Designing a minibinder for a BPP domain-containing protein

The target is a BPP domain-containing protein from Pseudonocardiaceae.

Target sequence: MFIAILAGQHPAVATGYPQVDARVETPGLFDDAEGGNADADDPAIWVNERDPSRSIVFATASSQGDNTFAAYDLPGRYRTSFQVKYGNDLVQESDGAAVIDTGLGPRSPHGLLVVQDGDNSGEPRDSTNFKFVRWDDVSHAIR

Starting binder sequence: SKEEQKRALIRLLLSMGRMKAKRVVGSLKARGELNPAGVAAARKKLAAWYPLVAQSTGQNYNVKLSDKDVSDIVDRVMDTYDEIVAQN

This is the structural model for those sequences.
């Protein structure tokens, strides 16, 4: 059994804001060989109420065209990426997602993923809205 | 239950509102408009738009949001906007 001794001096918080240490991180999102840019932004968490250890974390995964969302398990392991569309229009330049796990009737019996669409097709760049996805469709896509 | 559905929808709308507020402030900052006039103009636009979002969402999912519910949601989103502005 080995004891690691950490010796170091950290400056006091200069900004007056408290600092907290993260315990887990995901693999980084990097530019790919096909010219995409990946930026993690505004995470959302779907809580699995039957088994909280199987909850899912979502982040926007910006790229050229800004078309994907990444799903991670709770320990931070990458599961898959997916796109959201409304008709023929892909969600682009998204800055985030929100999720609920409560059923809202027949349209969304197990909850919703809501994503920001940062660039509606056929509108000026400053036109944004939200797109609503049934949780069941998200769950199917990330299996 | 209907009460669980209402609480969940309100929580969702508050999360959506925070997401939009962050985007609005980020956009102002990127354009060099994070100043009193830019902040006020964007605030007015967000405050006018968000009641429509809340009402439409409630109608689409058959969750009854009273005028007070909508007003409370919008007030909290605008408080969040103000906090984000102050942090930048």
């Amino acid at each position: 059994m080995f004891i690691a001794i950490l010796a170091g001096q950290h400056p006091a918080v200069a900004t007056g804001y408290p600092q907290v240490d993260a315990r887990v991180e995901t693999p980084g999102l990097f530019d790919d060989a096909e010219g995409g840019n990946a930026d993690a932004d505004d995470p959302a968490i779907w809580v699995n109420e039957r088994d909280p250890s199987r909850s899912i974390v979502f982040a926007t995964a910006s790229s050229q065209g800004d078309n994907t969302f990444a799903a991670y398990d709770l320990p931070g392991r990458y599961r898959t990426s997916f796109q959201v569309k409304y008709g023929n229009d892909l969600v682009q330049e998204s800055d985030g997602a929100a999720v609920i796990d409560t059923g809202l009737g027949p349209r969304s019996p197990h909850g919703l993923l809501v994503v920001q669409d940062g660039d509606n097709s056929g509108e000026p760049r400053d036109s944004t809205n939200f797109k609503f996805v049934r949780w069941d469709d998200v769950s199917h896509a990330i299996r | 239950s209907k009460e669980e559905q209402k609480r969940a929808l309100i929580r969702l709308l508050l999360s959506m509102g925070r997401m939009k507020a962050k985007r609005v402030v980020g956009s102002l900052k990127a354009r060099g408009e994070l100043n009193p006039a830019g902040v006020a103009a964007a605030r007015k636009k967000l405050a006018a738009w968000y009641p429509l979002v809340a009402q439409s969402t409630g109608q689409n999912y058959n969750v009854k949001l009273s005028d007070k519910d909508v007003s409370d949601i919008v007030d909290r989103v605008m408080d969040t906007y103000d906090e984000i502005v102050a942090q930048n």

All structures and binding effects here are computed, and experiments would be needed to confirm them.

1. What does p.Arg11Lys/p.Asn60Lys do to the starting binder? Its Arg11 grazes target residues Ile100 to Thr102, and its Asn60 makes a backbone hydrogen bond to target Arg107. Prediction: The pair is computed to be neutral, so the starting design remains the current lead. Lys11 makes no lasting contact, while Lys60 rests against Arg107 without the hydrogen bond.

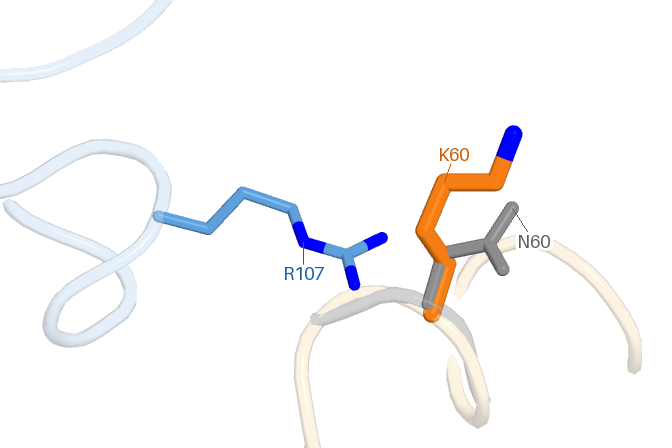
The p.Asn60Lys site beside target Arg107, with the old side chain gray, the new one orange and target residues blue. Here and below, any dashes link polar atoms that lie close in one sampled model; some don't hold up in repeat predictions, and the text doesn't count them.

2. How does p.Ala8Ser/p.Leu12Ile/p.Arg23Asn fare? On the binder's first helix, Ala8 touches target Thr102, and Leu12 meets target Ala98, Ile100 and Val114. Binder Arg23 forms a salt bridge with target Asp95 and hydrogen bonds to the backbone of Glu93 and Gly118. Prediction: This step is computed to be unfavorable, and the binder cannot be placed reliably. Asparagine lacks arginine's reach and charge, a plausible cause, although isoleucine may also fit differently.

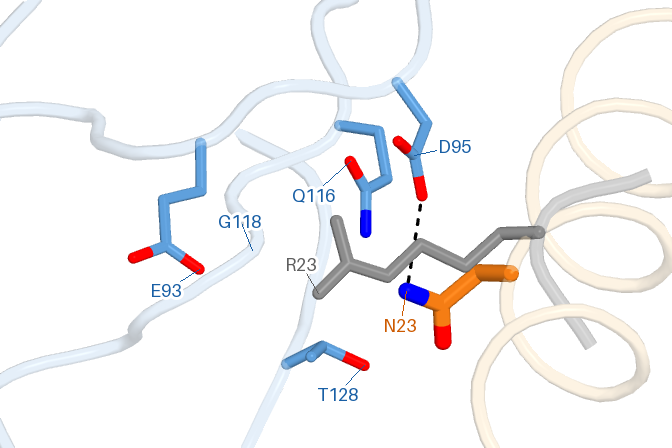
The p.Arg23Asn site with target Glu93, Asp95, Gln116, Gly118 and Thr128.

3. What follows from p.Ala8Lys/p.Thr57Asp? Binder Ala8 sits against target Thr102, and Thr57, on the second helix, lies against target Phe132. Prediction: These mutations are computed to be strongly unfavorable, leaving no dependable model of the complex. Lysine may crowd a site suited to a small residue, and aspartate may be costly to strip of water beside an aromatic ring.

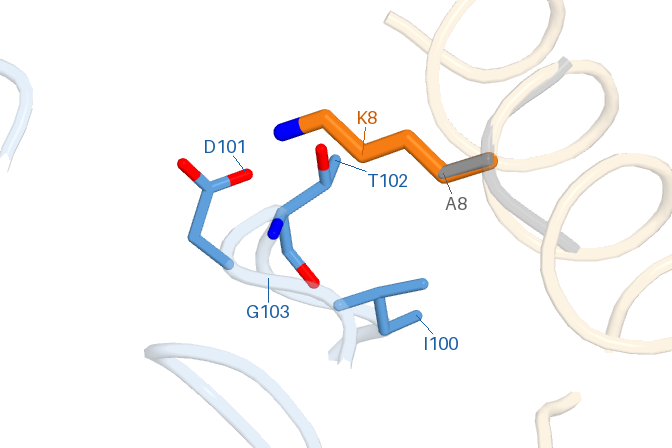
The p.Ala8Lys variant overlaid on the earlier design's pose, near target Ile100 to Gly103.

4. What is the effect of p.Gln5Glu/p.Ser56Gly/p.Asn60Glu? Binder Gln5 touches target Leu104, Ser56 has no regular partner, and Asn60 makes its backbone hydrogen bond to target Arg107. Prediction: The combination is computed to be favorable and becomes the current lead. Glu5 still meets Leu104, and Gly56 stays out of contact. Glu60 keeps the hydrogen bond, adds a salt bridge to Arg107 and reaches target Val24. Pairing opposite charges is a likely explanation, though the step does not isolate it.

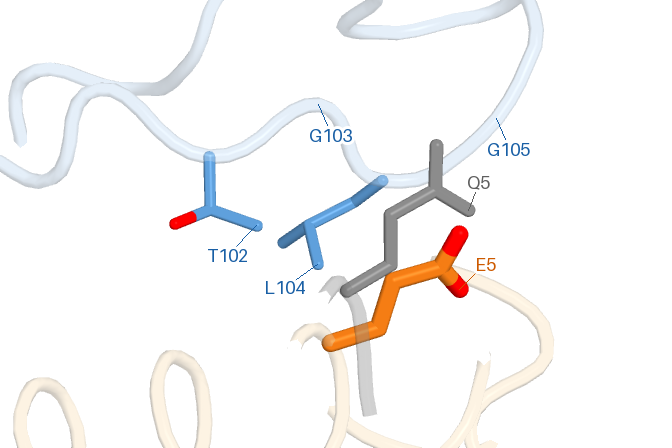
The p.Gln5Glu site beside target Thr102, Gly103, Leu104 and Gly105.

5. How does the lead respond to p.Lys20Ala/p.Arg31Lys? Binder Lys20 touches target Leu29 and hydrogen-bonds to Thr128, while binder Arg31 skims target Asp31 and Asp32. Prediction: This pair is computed to be strongly favorable, and it joins the current lead. Ala20 settles against target Phe130, and Lys31 just brushes Asp32. Binder Met19 gains a backbone hydrogen bond to target Gln116, and binder Trp49 gains one to the backbone of target Gly28. A smaller residue at position 20 may let both helices seat more closely.

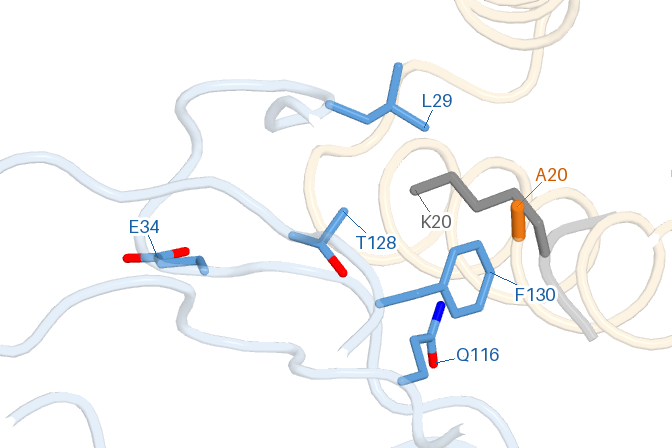
The p.Lys20Ala site with target Leu29, Glu34, Gln116, Thr128 and Phe130.

6. What happens with p.Glu4Asp/p.Arg11Leu? Binder Glu4 and Arg11 make only glancing contact with target Thr102 and Ile100, respectively. Prediction: The step is computed to be highly unfavorable. Asp4 still grazes Thr102, and Leu11 finds no partner. Farther away, binder Ala20 leaves target Phe130, and binder Trp49 loses its hydrogen bonds to target Pro27 and Gly28. The local contacts do not explain so large an effect.

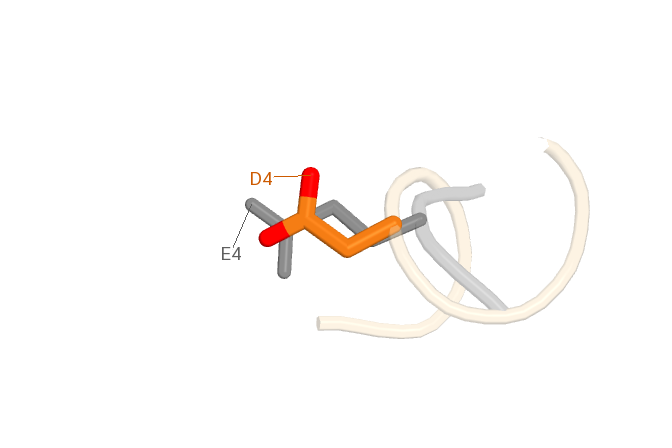
The p.Glu4Asp site, with no target residue near enough to be drawn.

7. Where does p.Ser15Lys/p.Lys31Arg/p.Ala42Ser leave the design? Binder Ser15, Lys31 and Ala42 lightly touch target Ala98, Asp32 and Phe30, respectively. Prediction: Together they are computed to be neutral, and the lead stays as it is. Lys15 leans on Ala98, Arg31 meets target Ala33, and Ser42 has no stable contact. Since arginine returns to position 31 without evident cost, Ala20 seems the likelier source of the gain in step 5.

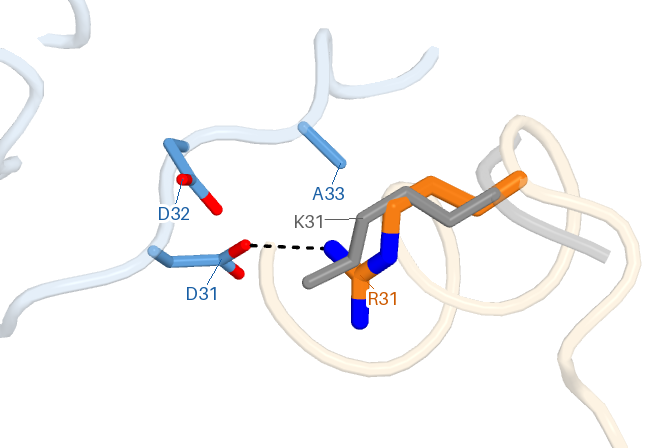
The p.Lys31Arg site beside target Asp31, Asp32 and Ala33.

8. What does p.Arg18Asn/p.Val24Ile/p.Glu60Asp do? Binder Arg18 forms a salt bridge with target Asp42, and binder Val24 touches target Phe30. Binder Glu60 pairs with target Arg107 and contacts the target's own Val24. Prediction: The outcome is computed to be strongly unfavorable. Asn18 and Ile24 lose touch with the target, Asp60 has only a backbone hydrogen bond to Arg107, and binder Trp49 loses its hydrogen bonds. The missing salt bridges probably contribute: aspartate has the same charge as glutamate but may be too short here.

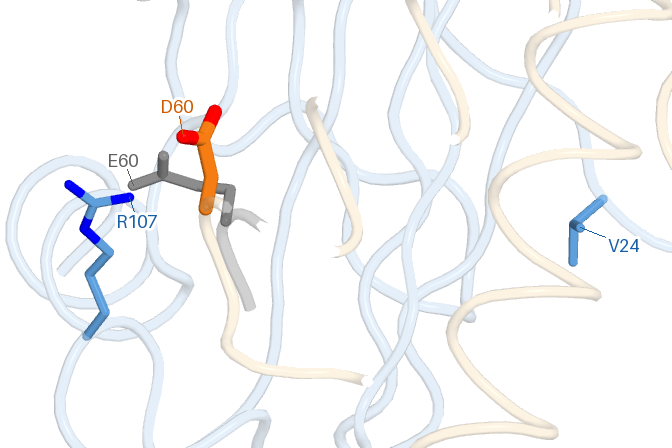
The p.Glu60Asp site with target Val24 and Arg107.

9. How does p.Ser15Trp/p.Lys45Glu play out? Binder Ser15 is at the margin of target Ala98, and binder Lys45 lies along target Phe30. Prediction: These changes are computed to be very unfavorable. Trp15 spreads over target Gly96, Ala97, Ala98 and Phe130, but binder Leu12 loses Ala98 and binder Met19 loses Gly96 and Ala97. Glu45 makes no lasting contact. Lysine was tolerated at position 15, so the broad, rigid ring may displace neighbors that a flexible chain can avoid.

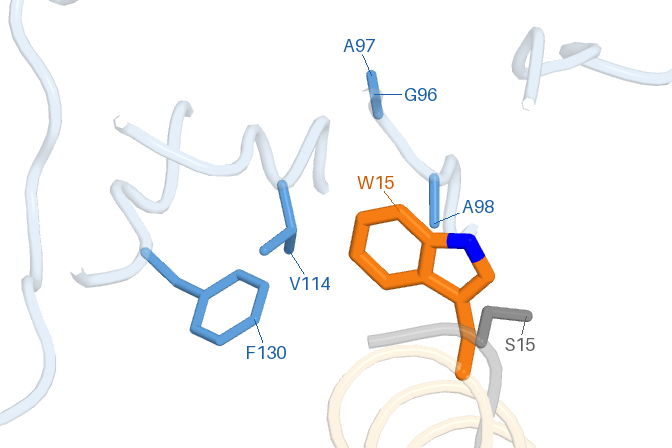
The p.Ser15Trp site with target Gly96, Ala97, Ala98, Val114 and Phe130.

10. What comes of p.Ala20Gln/p.Tyr50His/p.Glu60Asn? Binder Ala20 rests on target Phe130, which binder Tyr50 also grazes, and Glu60 engages target Val24 and Arg107. Prediction: This set is computed to be unfavorable. Gln20 keeps the Phe130 contact and hydrogen-bonds to target Gln116 and Thr128. However, His50 is out of contact, Asn60 only brushes Arg107, and binder Trp49 lets go of target Pro27 and Gly28. The new hydrogen bonds apparently do not offset these losses.

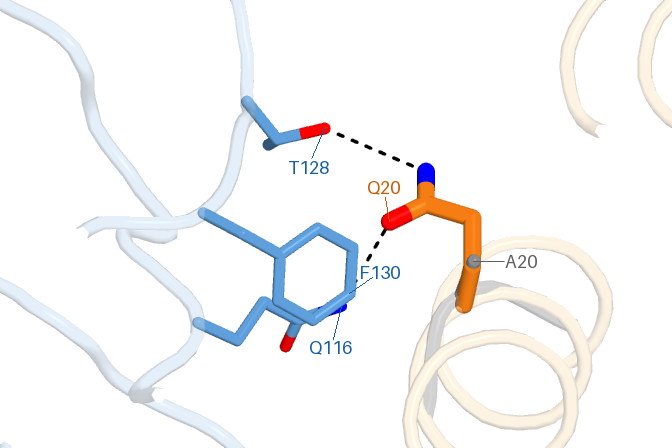
The p.Ala20Gln site with target Gln116, Thr128 and Phe130.

11. What is the result of p.Met16Phe/p.Arg18Ile/p.Tyr61Ser? Binder Met16 nestles among target Val114, Phe130 and Phe132, and Arg18 pairs with target Asp42. Binder Tyr61 covers target Leu104, Ser108, Leu112 and Phe132. Prediction: The trio is computed to be strongly unfavorable, with no trustworthy binding arrangement. Any of them could be responsible, since phenylalanine is stiffer than methionine, isoleucine cannot form a salt bridge, and serine offers little of tyrosine's surface.

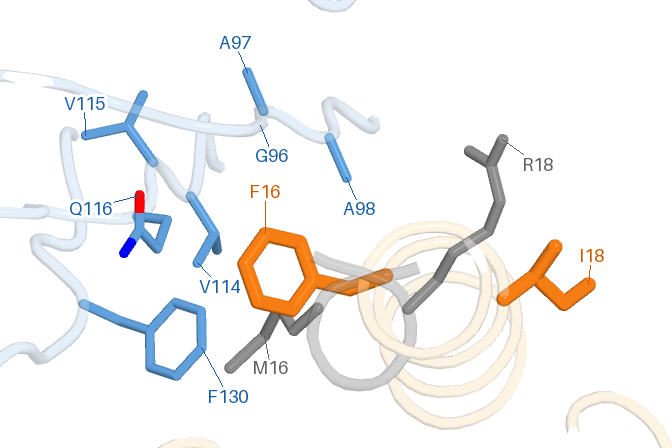
The p.Met16Phe/p.Arg18Ile sites near target Gly96 to Ala98, Val114 to Gln116, and Phe130.

12. How does the binder take p.Gly26Arg/p.Trp49Asp? Its Gly26 skims target Gly36. Its Trp49 lies against target Gly28, Leu29 and Phe130 and hydrogen-bonds to the backbone of Pro27 and Gly28. Prediction: The exchange is computed to be unfavorable. Arg26 touches target Asn37 and forms a salt bridge with Asp95, but Asp49 retains only Leu29. Binder Ala20 and Val53 also lose target Phe130 and Thr26, respectively. Giving up the tryptophan likely costs more than the new salt bridge returns.

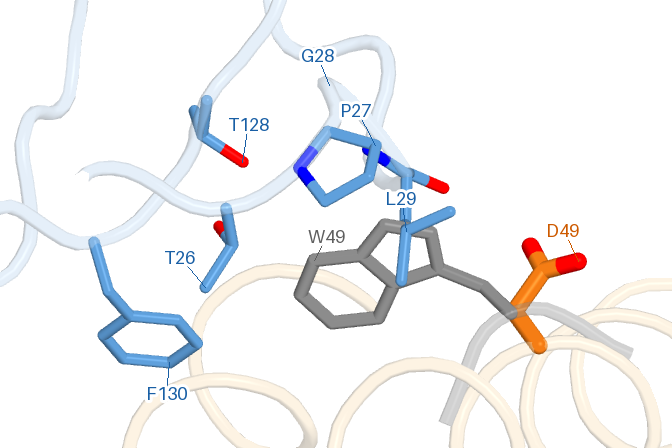
The p.Trp49Asp site with target Thr26 to Leu29, Thr128 and Phe130.

13. What about p.Ala8Met/p.Trp49Glu? Binder Ala8 contacts target Thr102, while Trp49 spans the target's Pro27 to Leu29 loop and Phe130. Prediction: This pairing is computed to be highly unfavorable. Met8 reaches target Ile100 as well as Thr102, but Glu49 has no stable partner, and binder Leu12, Ala20 and Val53 each lose contact with part of the target. As in step 12, an acid seems a poor substitute for a large ring that can donate a hydrogen bond.

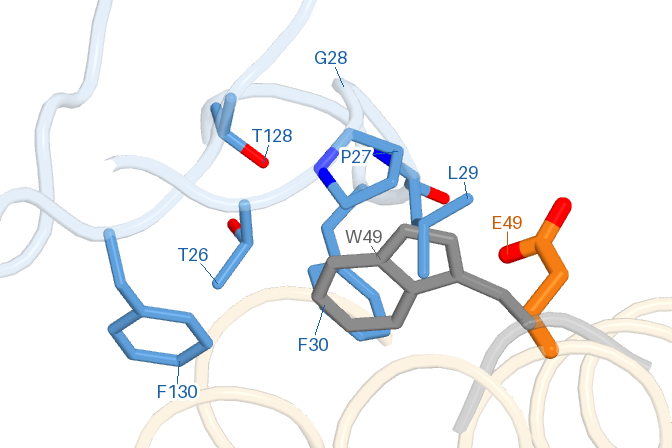
The p.Trp49Glu site with target Thr26 to Phe30, Thr128 and Phe130.

14. What does p.Leu12Met/p.Arg18Ile change? Binder Leu12 sits on the target strand residues Ala98, Ile100 and Val114, and Arg18 pairs with target Asp42. Prediction: The two are computed to be strongly unfavorable. The binder shifts, Met12 keeps Ile100 and Val114 but misses Ala98, and Ile18 makes no lasting contact. Binder Trp49 also releases target Pro27 and Gly28. Leucine's shape and the Arg18 salt bridge may both help position the helix.

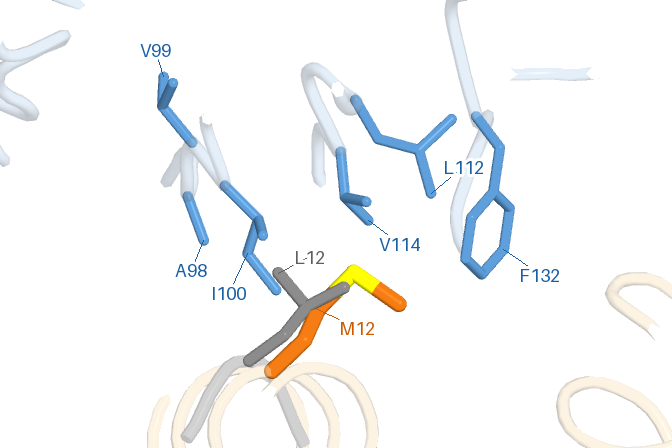
The p.Leu12Met site with target Ala98, Val99, Ile100, Leu112, Val114 and Phe132.

15. How does p.Ala8Ser/p.Ala20Ser compare with the lead? These binder alanines touch target Thr102 and Phe130, respectively. Prediction: The difference is computed to be negligible, and the lead is unchanged. Ser8 stays against Thr102 and adds a hydrogen bond to it, while Ser20 lightly touches target Gln116 and Phe130. Both sites seem to accept a small polar residue, which suggests that the trouble in step 2 lay at position 12 or 23.

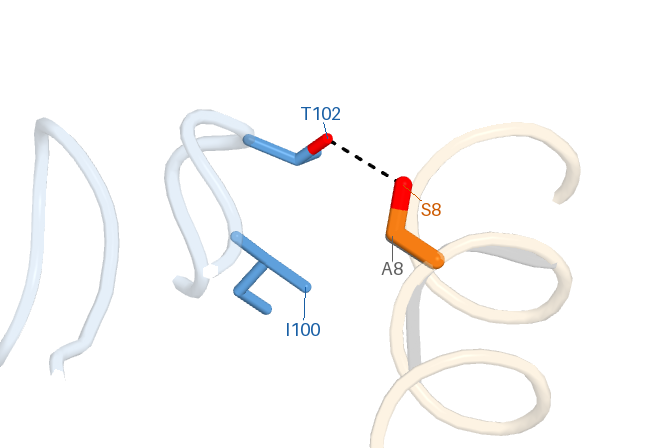
The p.Ala8Ser site beside target Ile100 and Thr102.

16. What does p.Ala8Leu/p.Met16Val bring? Binder Ala8 adjoins target Thr102, and Met16 reaches target Val114, Phe130 and Phe132. Prediction: The step is computed to be very unfavorable, and the binder's placement becomes uncertain. Leucine may be too bulky at position 8, while valine, short and less suited to a helix, may leave the hydrophobic patch underfilled.

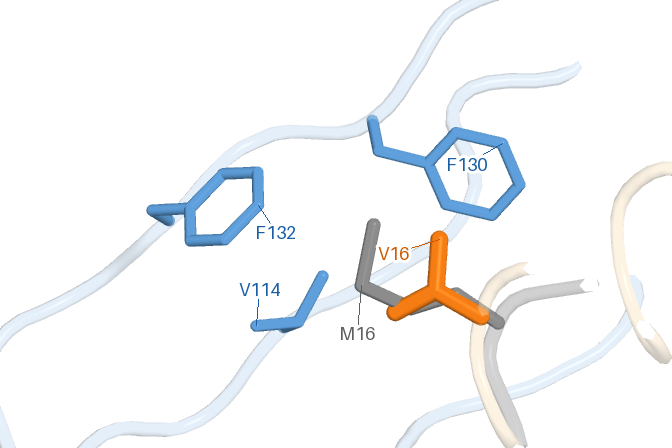
The p.Met16Val site with target Val114, Phe130 and Phe132.

17. What happens under p.Leu12Ile/p.Met16Phe/p.Arg23Met? Binder Leu12 and Met16 share the hydrophobic surface around target Val114. Binder Arg23 forms salt bridges with target Glu93 and Asp95 and hydrogen bonds to the backbone of Glu93 and Gly118. Prediction: This combination is computed to be strongly unfavorable and yields no convincing complex. Methionine cannot reproduce arginine's polar network, and the other mutations may disturb the hydrophobic fit.

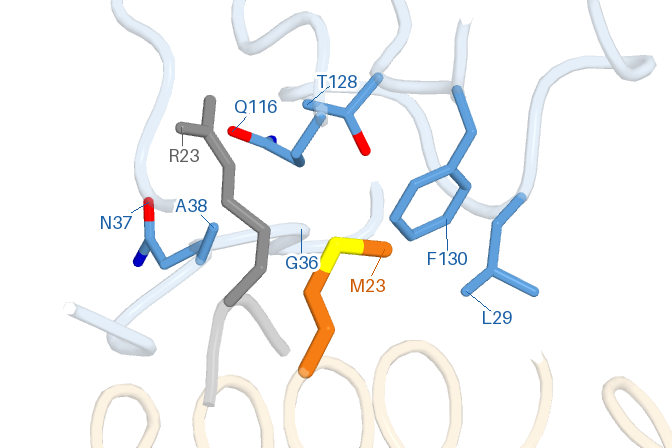
The p.Arg23Met site with target Leu29, Gly36 to Ala38, Gln116, Thr128 and Phe130.

18. What is the effect of p.Glu5Asn/p.Arg11Ala/p.Ala30Val? Binder Glu5 contacts target Leu104, while Arg11 and Ala30 graze target Ile100 and Glu34, respectively. Prediction: The result is computed to be highly unfavorable. Asn5 keeps Leu104, but Ala11 and Val30 have no regular partners. The binder shifts, losing contacts at its Ala8, Ala20 and Trp49. The local changes offer little explanation, although this and step 6 both remove the positive charge at position 11, which lysine preserved in step 1.

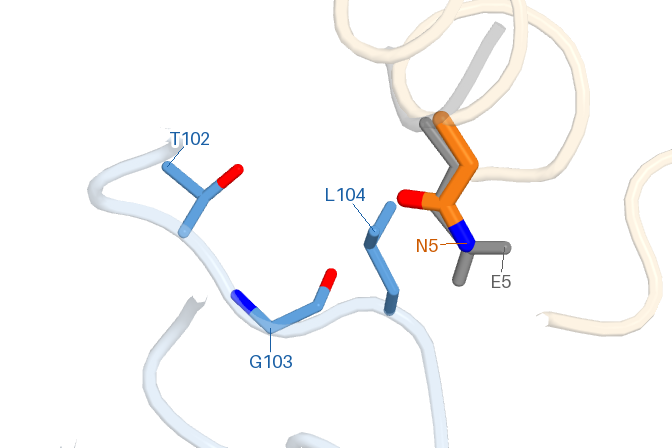
The p.Glu5Asn site beside target Thr102, Gly103 and Leu104.

19. How does p.Pro51Val/p.Thr57Ser fare? Both sites are on the binder's second helix, where Pro51 has no regular target contact and Thr57 meets target Phe132. Prediction: The pair is computed to be favorable and enters the current lead. Val51 remains out of contact, and Ser57 only grazes Phe132. Elsewhere, binder Arg23 gains target Gly36, and binder Ser27 hydrogen-bonds to the backbone of target Asp31. The benefit may be indirect, perhaps because replacing proline makes the helix more regular.

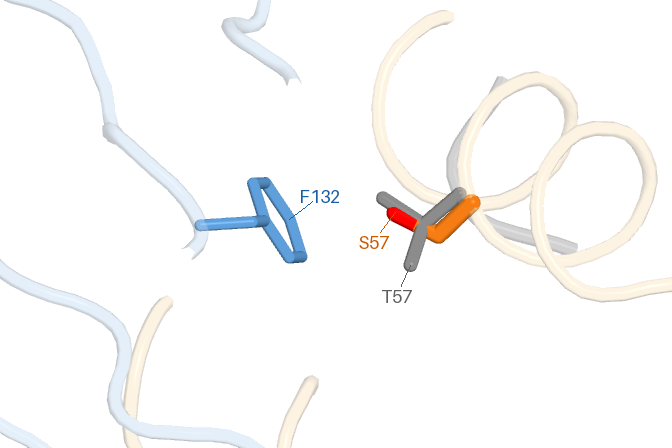
The p.Thr57Ser site beside target Phe132.

The best design combines steps 4, 5 and 19, carrying p.Gln5Glu/p.Lys20Ala/p.Arg31Lys/p.Pro51Val/p.Ser56Gly/p.Thr57Ser/p.Asn60Glu. It is computed to be much more favorable than the starting binder, and its interface is modelled with confidence.

Final binder sequence: SKEEEKRALIRLLLSMGRMAAKRVVGSLKAKGELNPAGVAAARKKLAAWYVLVAQGSGQEYNVKLSDKDVSDIVDRVMDTYDEIVAQN

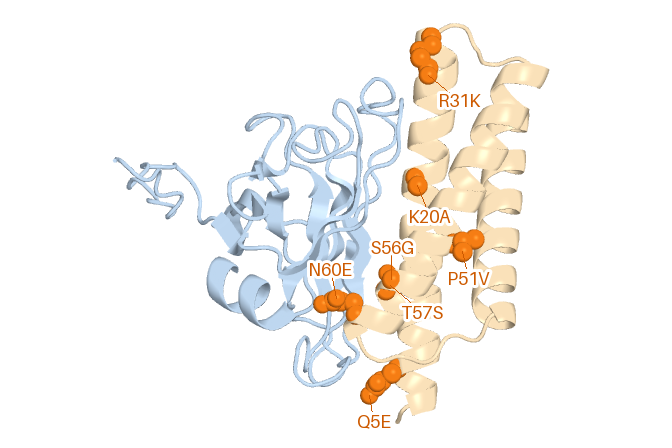
The whole final complex, with the target pale blue, the binder pale orange and side chains that differ from the start as orange spheres.

What does this target want from a binder? The predictions favor a hydrophobic center, with binder Leu12, Met16 and Met19 covering the target surface around Ala98, Ile100, Val114, Phe130 and Phe132. Aromatic residues flank it: binder Trp49 links the target's Pro27 to Leu29 loop with Phe130, and binder Tyr61 covers target Leu104, Leu112 and Phe132. Binder positions 8 and 20 appear to suit small side chains, alanine or serine.

Around this center, the predictions favor long, complementary charges. Binder Arg23 pairs with target Asp95 and hydrogen-bonds to nearby backbone, binder Lys22 pairs with target Asp42, and binder Glu60 pairs with target Arg107. Keeping Arg18 and a positive charge at binder position 11 also looks prudent.

The predictions argue against bulk at binder positions 8 and 20, tryptophan at 15, acids at 49 or 57, reshaping Leu12 or Met16, and shortening Glu60 or replacing Arg23. Because every step changes several residues together, these preferences remain inferences about the individual positions.